# Substitutions in a minibinder against a DUF4219 domain-containing protein

The surface covered by the binder was a largely helical face of a DUF4219 domain-containing protein from Colocasia esculenta, where aromatic and aliphatic side chains lay among polar and charged ones. All structures and binding outcomes described here came from computation rather than experiment.

Target sequence: MAAQGFAEGQSIFWPPLLDGEDYQYWKTRMEFFLQGYDYRIWSIIEDGDLQISKPKEEWTIEDKNKLSLNNKVKSFMCCALTKQEFNRVSSCKTTKNMWETIKLTYEGTNKVKETRIDILVTQYEKFQMEPGESISQMYNDFIEIINGLTGLGKKFN

Starting binder sequence: SEEEEEEEEEEDAMIVAHFLRQKAEFEEEEEEFEEDVEEAEENGELDEEDEEEIAFQDRILELQELIFEKFEPALEAHLEEKAAKQ

Predicted complex (target, then binder):
């Protein structure tokens, strides 16, 4: 493949690396990297691979460029992941699927935490001594809320 | 009955002991969190993701404090009511 504007002293741009830490920082930098490189690359992430509807023997230069662009985005994604992170997405057929799998891994966990704390806040708002309720029953409710909060509140570090 | 009163006093004592352990653990966790944050700030080790996690932990600790503030007076009132009947 001929050099495509990189030959004249331009440094090779390297995507940010996701190693399991700092996901939001990686996501923002990766989005800027892909969008800044070529907007069509970002659309492949959002919408899926560029489609070639012709049989291979009828491919034009434009069709071959679409395939090359799809493959370049995949190469960027592979370079952006450690071996351990890549193993999570190694069976994905498209970079859109790779991106969504990474999002689900990191952002789905945060949404679960928010949902759980909302449930506990509701329990707290309803927590009071009821007519006919024993202190033992109220203590059971207290412990349920405390245990739920402790399970969400991992140590910083 | 006398047997029922002894069982109830024993249950109250277990609740008090368990509650005091929970309170001590909460206070230790709160202090430990504050120390960890101060250390990270002094070392310049806080990025945006760290700040979001700190805010989330602050929210957890605040809710824990609020639930302690709801339950502790109810326990104290219960114990005072029992003492007044003796």
């Amino acid at each position: 493949m001929a050099a495509q504007g990189f030959a004249e002293g331009q440094s090779i741009f390297w995507p940010p690396l996701l190693d399991g830490e700092d996901y939001q920082y990686w996501k923002t930098r990766m989005e800027f990297f892909l969008q800044g490189y070529d907007y069509r690359i970002w659309s492949i992430i959002e919408d899926g691979d560029l489609q070639i509807s012709k049989p291979k023997e009828e491919w034009t230069i434009e069709d071959k460029n679409k395939l090359s662009l799809n493959n370049k985005v995949k190469s960027f994604m592979c370079c952006a992941l450690t071996k351990q992170e890549f193993n999570r997405v190694s069976s994905c057929k498209t970079t859109k699927n790779m991106w969504e799998t990474i999002k689900l891994t990191y952002e789905g966990t945060n949404k679960v935490k928010e949902t759980r704390i909302d449930i506990l806040v509701t329990q707290y708002e309803k927590f009071q001594m009821e007519p006919g309720e024993s202190i033992s029953q109220m203590y059971n409710d207290f412990i349920e809320i405390i245990n739920g909060l402790t399970g969400l509140g991992k140590k910083f570090n | 009955s006398e047997e029922e009163e002894e069982e109830e006093e024993e249950e109250d004592a277990m609740i008090v002991a368990h509650f005091l352990r929970q309170k001590a653990e909460f206070e230790e966790e709160e202090e430990e969190f504050e120390e960890d944050v101060e250390e990270a700030e002094e070392n310049g080790e806080l990025d945006e993701e760290d700040e979001e996690e700190i805010a989330f932990q602050d929210r957890i600790l605040e809710l824990q404090e609020l639930i302690f503030e709801k339950f502790e007076p109810a326990l104290e009132a219960h114990l005072e009511e029992k003492a007044a009947k003796q």

The 86-residue binder met this face with two helices joined by a loop. Each trial was compared with the baseline, meaning the best design up to that point, and substitutions were carried forward only where stated.

## Trial 1: F71L

Once F71L was made, the binder was predicted to grip the target more loosely than the baseline did. In helix 2, F71 had rested against target F127, I135, M138, Y139 and F142. Leucine no longer reached I135, and binder Q22 and I67 lost target I143 and F127, respectively. The smaller side chain probably filled this hydrophobic pocket less well, and a new salt bridge from binder E53 to target K154 apparently did not compensate.

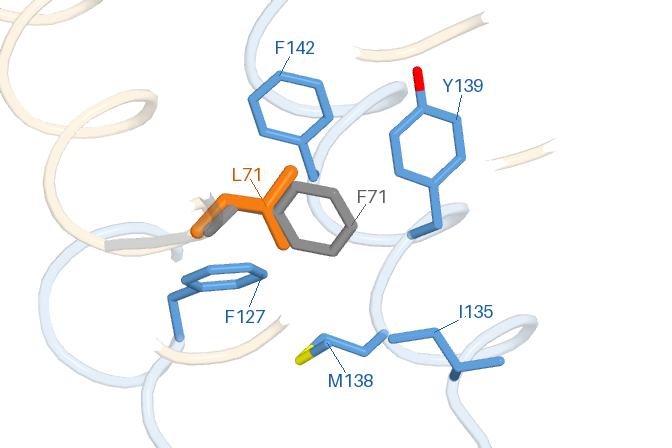
F71L, with the old side chain in gray, the new one in orange, and target F127, I135, M138, Y139 and F142 in blue. Dashes in these pictures mark polar contacts in a single prediction; a bond that most other predictions lack is treated as absent in the text.

## Trial 2: I54V, I60V and F71L

The variant with I54V, I60V and F71L was expected to bind on par with the baseline. Along helix 2, V54 still met target F156, V60 kept target L149 but lost I117 and L152, and L71 again missed target I135. Binder Q64 lost target I146 and T150, whereas binder F56 and Q57 picked up target L152 and binder D36 reached target F156. These gains may have offset the cost of F71L, although neither valine was tested alone.

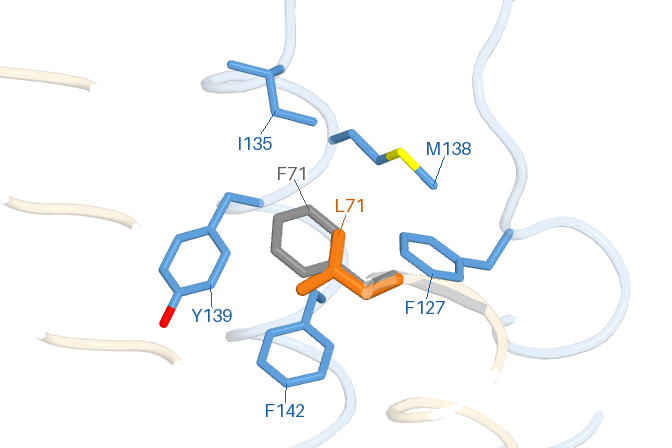
F71L among target F127, I135, M138, Y139 and F142.

## Trial 3: D47H

With D47H, modelled binding held steady against the baseline. Loop residue D47 had sat near the similarly charged target D22, while histidine made no lasting contact. Relieving that repulsion brought no evident benefit, perhaps because solvent already screened it.

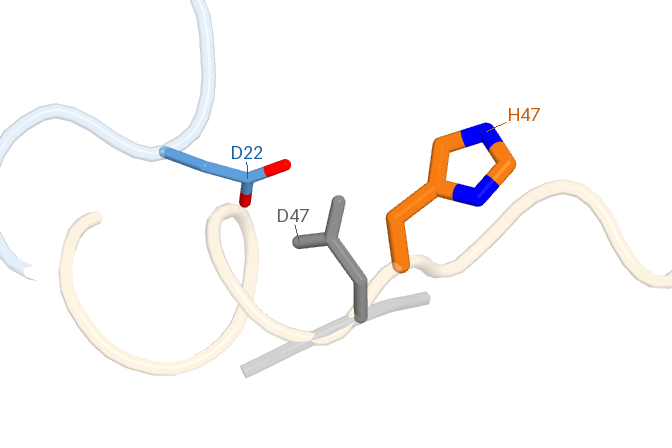
D47H shown with target D22.

## Trial 4: E29K

For E29K, computed affinity was similar to that of the baseline. The helix 1 glutamate had no stable partner on the target, and lysine only grazed target T150. The position was probably too peripheral for a charge reversal to matter.

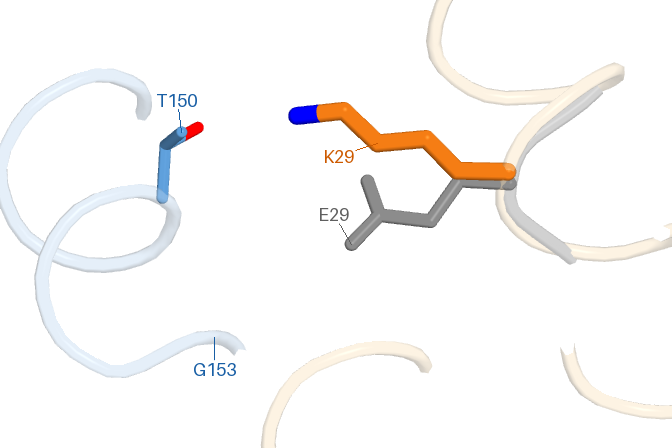
E29K shown with target T150 and G153.

## Trial 5: I15L, H18G and E49Q

After I15L, H18G and E49Q, the binder was predicted to hold the target about as tightly as the baseline did. In helix 1, L15 preserved the packing against target I135, S136 and Y139. Glycine gave up the histidine's packing against target Y139 and I143 but hydrogen-bonded to Y139 through its backbone, as binder F19 lost that partner. Position 49 in helix 2 still only brushed target D22. The histidine ring therefore appeared dispensable.

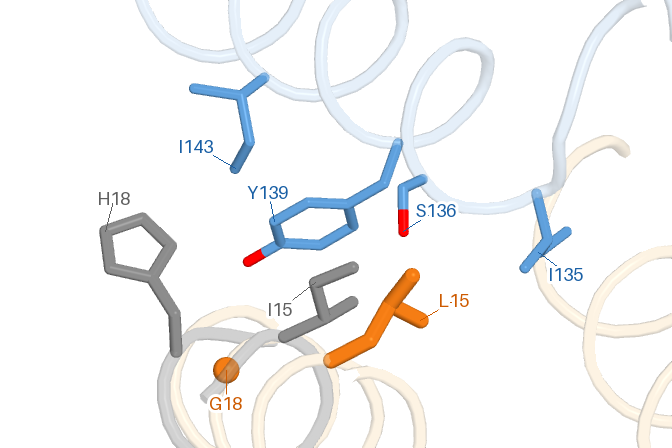
I15L and H18G with target I135, S136, Y139 and I143.

## Trial 6: D50A

The D50A variant was expected to match the baseline in binding. The helix 2 aspartate had leaned on target F156, and alanine let that contact go. A carboxylate offers little to a hydrophobic ring, which may explain why it was not missed.

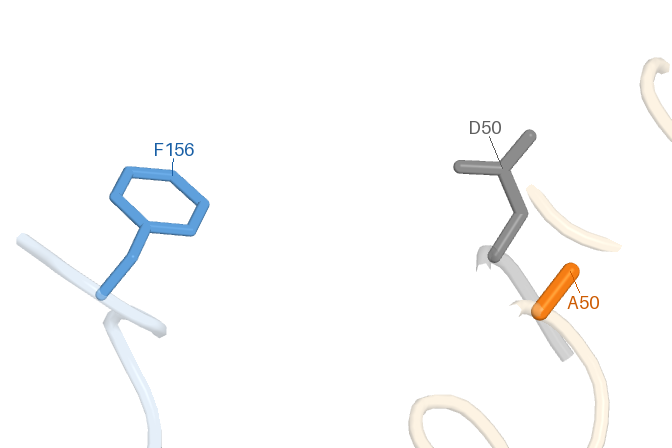
D50A shown with target F156.

## Trial 7: E49Q

With E49Q alone, predicted binding stayed level with the baseline. The glutamate's marginal contact with target D22 disappeared, and binder F56 gained target L152. As with D47H, removing a negative charge in this region seemed to matter little.

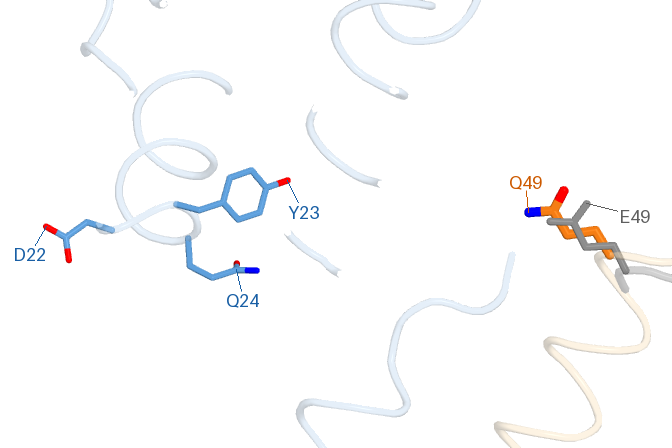
E49Q shown with target D22, Y23 and Q24.

## Trial 8: F33L, A40D and K70E

For the combination of F33L, A40D and K70E, computed affinity was lower than the baseline's. In helix 1, L33 stayed against target F156, but D40 lost the alanine's contact with it. In helix 2, K70 had lain along target Y124 and F127 and hydrogen-bonded to their backbones, whereas glutamate kept only the packing against F127. Binder L63 also lost target I117. A carboxylate cannot donate hydrogen bonds to backbone carbonyls, so K70E was a plausible cause, but no variant isolated it.

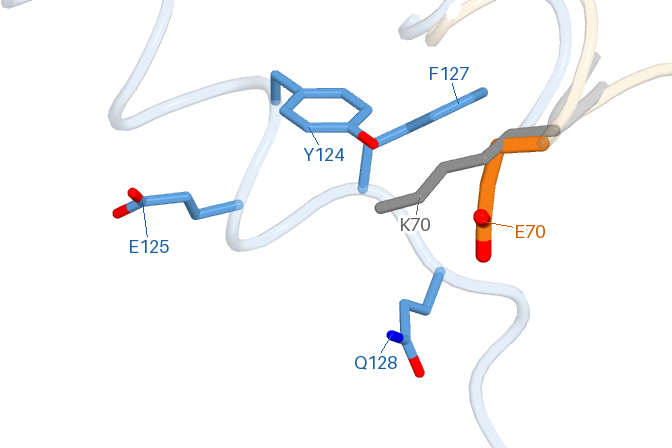
K70E with target Y124, E125, F127 and Q128.

## Trial 9: E11T

Once E11T was made, the modelled grip was about as firm as the baseline's. E11 in helix 1 had hydrogen-bonded to target S136, which the shorter threonine scarcely reached. Competition from water may have made this bond worth little.

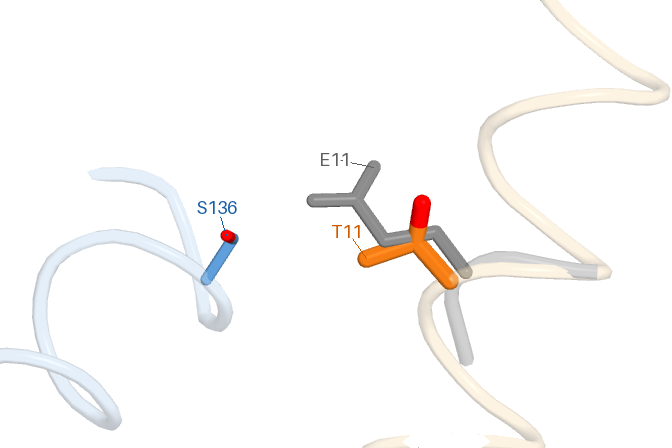
E11T shown with target S136.

## Trial 10: F56I

The F56I variant was expected to bind more strongly than the baseline. The helix 2 phenylalanine had touched only target K113, while isoleucine settled against target N110, K113 and E114. Binder E52 also reached target N110, binder L63 exchanged target I117 for L120 and Y124, and binder Q64 lost target I146 and T150. The compact, branched side chain may have let helix 2 seat better against the target helix. F56I was carried forward.

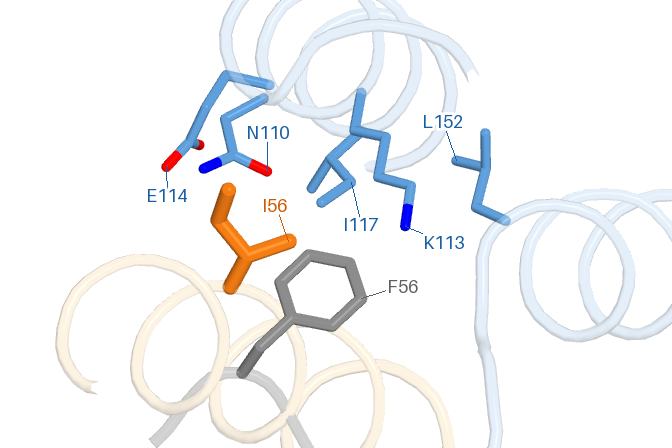
F56I with target N110, K113, E114, I117 and L152.

## Trial 11: H18G, E53D and I67T

With H18G, E53D and I67T, predicted binding improved over the baseline containing F56I. G18 kept only a glancing contact with target Y139 and none with I143, and binder F19 lost target Y139. In helix 2, E53 had formed a salt bridge with target K154 and touched F156; the shorter aspartate instead hydrogen-bonded to target N110. T67 lost target Y124 but retained F127, F142, I145 and I146, consistent with threonine sharing isoleucine's branched shape. Binder Q64 regained target I146 and its hydrogen bond to T150.

The added hydrogen bonds may have outweighed the losses, but no single substitution could be credited. All three were carried forward into the new baseline.

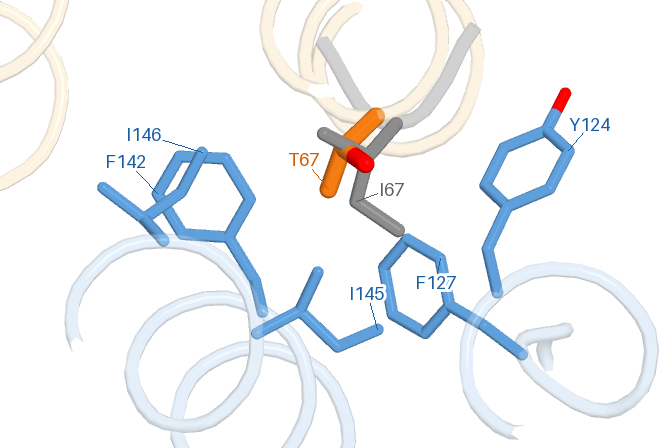
I67T with target Y124, F127, F142, I145 and I146.

## Trial 12: I15L

For I15L, computed affinity resembled that of the updated baseline. Leucine, like isoleucine, lay against target I135, S136 and Y139, suggesting that this helix 1 site accepted either aliphatic shape.

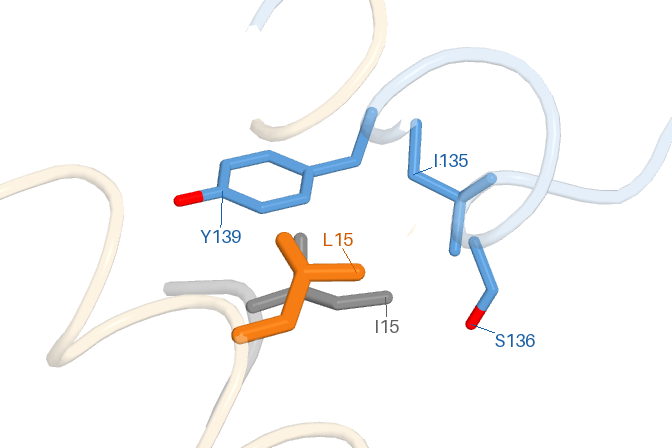
I15L with target I135, S136 and Y139.

## Trial 13: D47T, D58E and F68L

After D47T, D58E and F68L, the binder was predicted to hold on about as well as the baseline. T47 in the loop newly skimmed target Q24 and Y25, and position 58 in helix 2 remained unengaged. L68 kept target F142 but lost I146, while binder Q64 lost its hydrogen bond to target T150. Binder Q22 gained target F142, possibly making up for the missing ring.

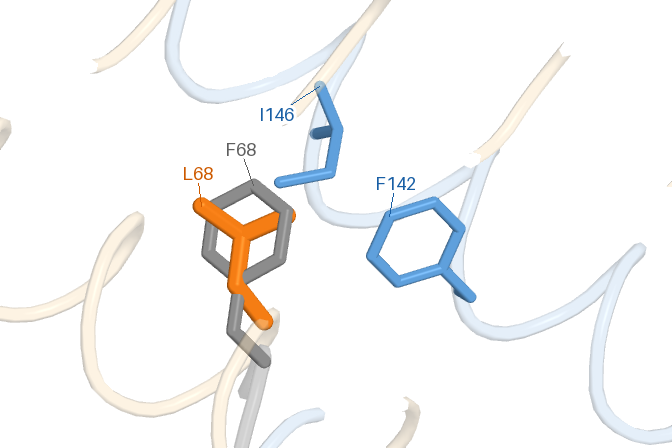
F68L with target F142 and I146.

## Trial 14: E7A

The E7A variant was expected to bind comparably to the baseline. Neither side chain at this helix 1 position made a persistent target contact, which probably accounted for the result.

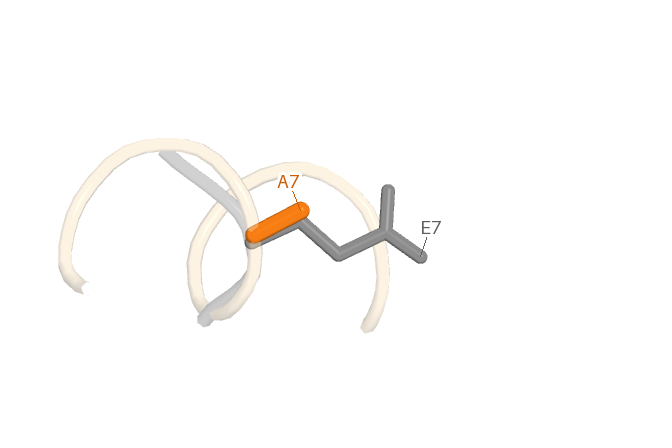
E7A, with the old binder laid onto the new pose and no target residue close enough to draw.

## Trial 15: Q22E

With Q22E, modelled binding remained near the baseline. The helix 1 glutamine had touched target I143 and I146, and glutamate kept only I143. Their similar size may have made the added charge tolerable.

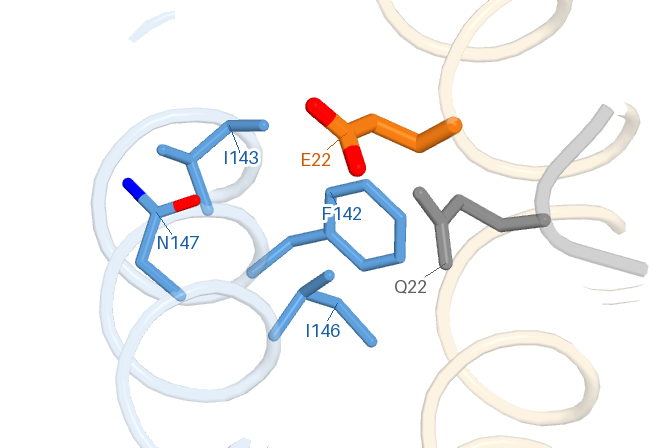
Q22E with target F142, I143, I146 and N147.

## Trial 16: E4Q, I15L and D47T

For E4Q, I15L and D47T together, computed affinity was close to the baseline's. Position 4 in helix 1 and position 47 in the loop had no stable target partners before or after, and L15 again preserved the contacts with target I135, S136 and Y139. The interface appeared essentially unaltered.

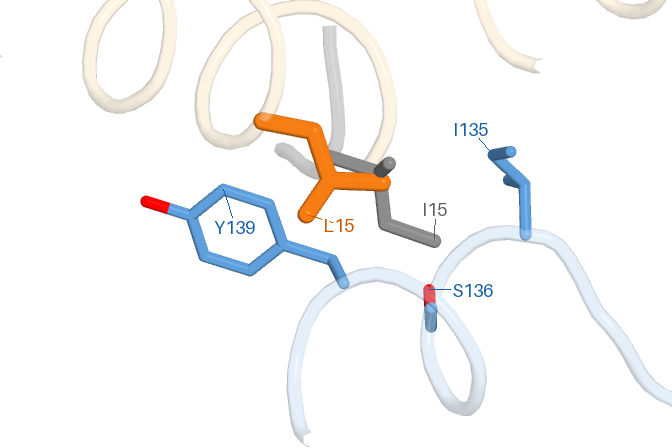
I15L beside target I135, S136 and Y139.

## The final design and what the predictions favored

The best design came from trial 11 and carried H18G, E53D, F56I and I67T. It was predicted to bind better than the starting design, and its interface was modelled with confidence.

Final binder sequence: SEEEEEEEEEEDAMIVAGFLRQKAEFEEEEEEFEEDVEEAEENGELDEEDEEDIAIQDRILELQELTFEKFEPALEAHLEEKAAKQ

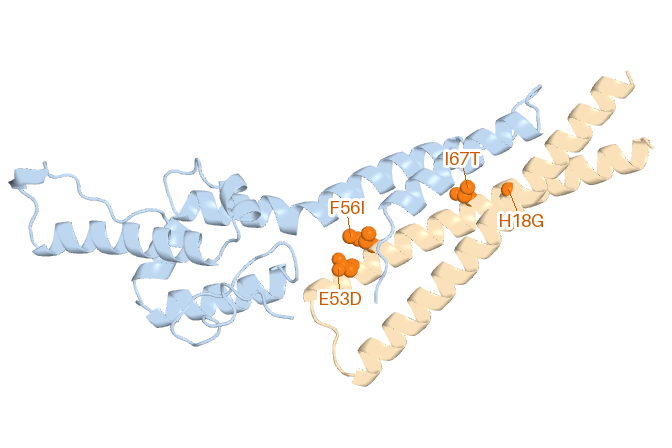
The whole final complex, with the target in pale blue, the binder in pale orange and the side chains that differ from the start as orange spheres.

Helix 2 carried most of the interface. Binder I60, L63, T67, F68 and F71 covered the hydrophobic surface running from target I117 and L149 to F127 and M138, supported by I15 and F19 from helix 1. The predictions favored a large aromatic side chain at binder position 71 and the compact isoleucine over phenylalanine at 56. They also favored glycine at 18, aspartate at 53 and threonine at 67 as a set. Position 15 accepted either isoleucine or leucine, and lysine at 70 appeared worth keeping as a hydrogen-bond donor to the target backbone.

The predictions argued against F71L on its own and against combining F33L, A40D and K70E. They offered little reward for altering charges at the binder's more peripheral positions, such as 7, 11, 29, 47, 49 and 50.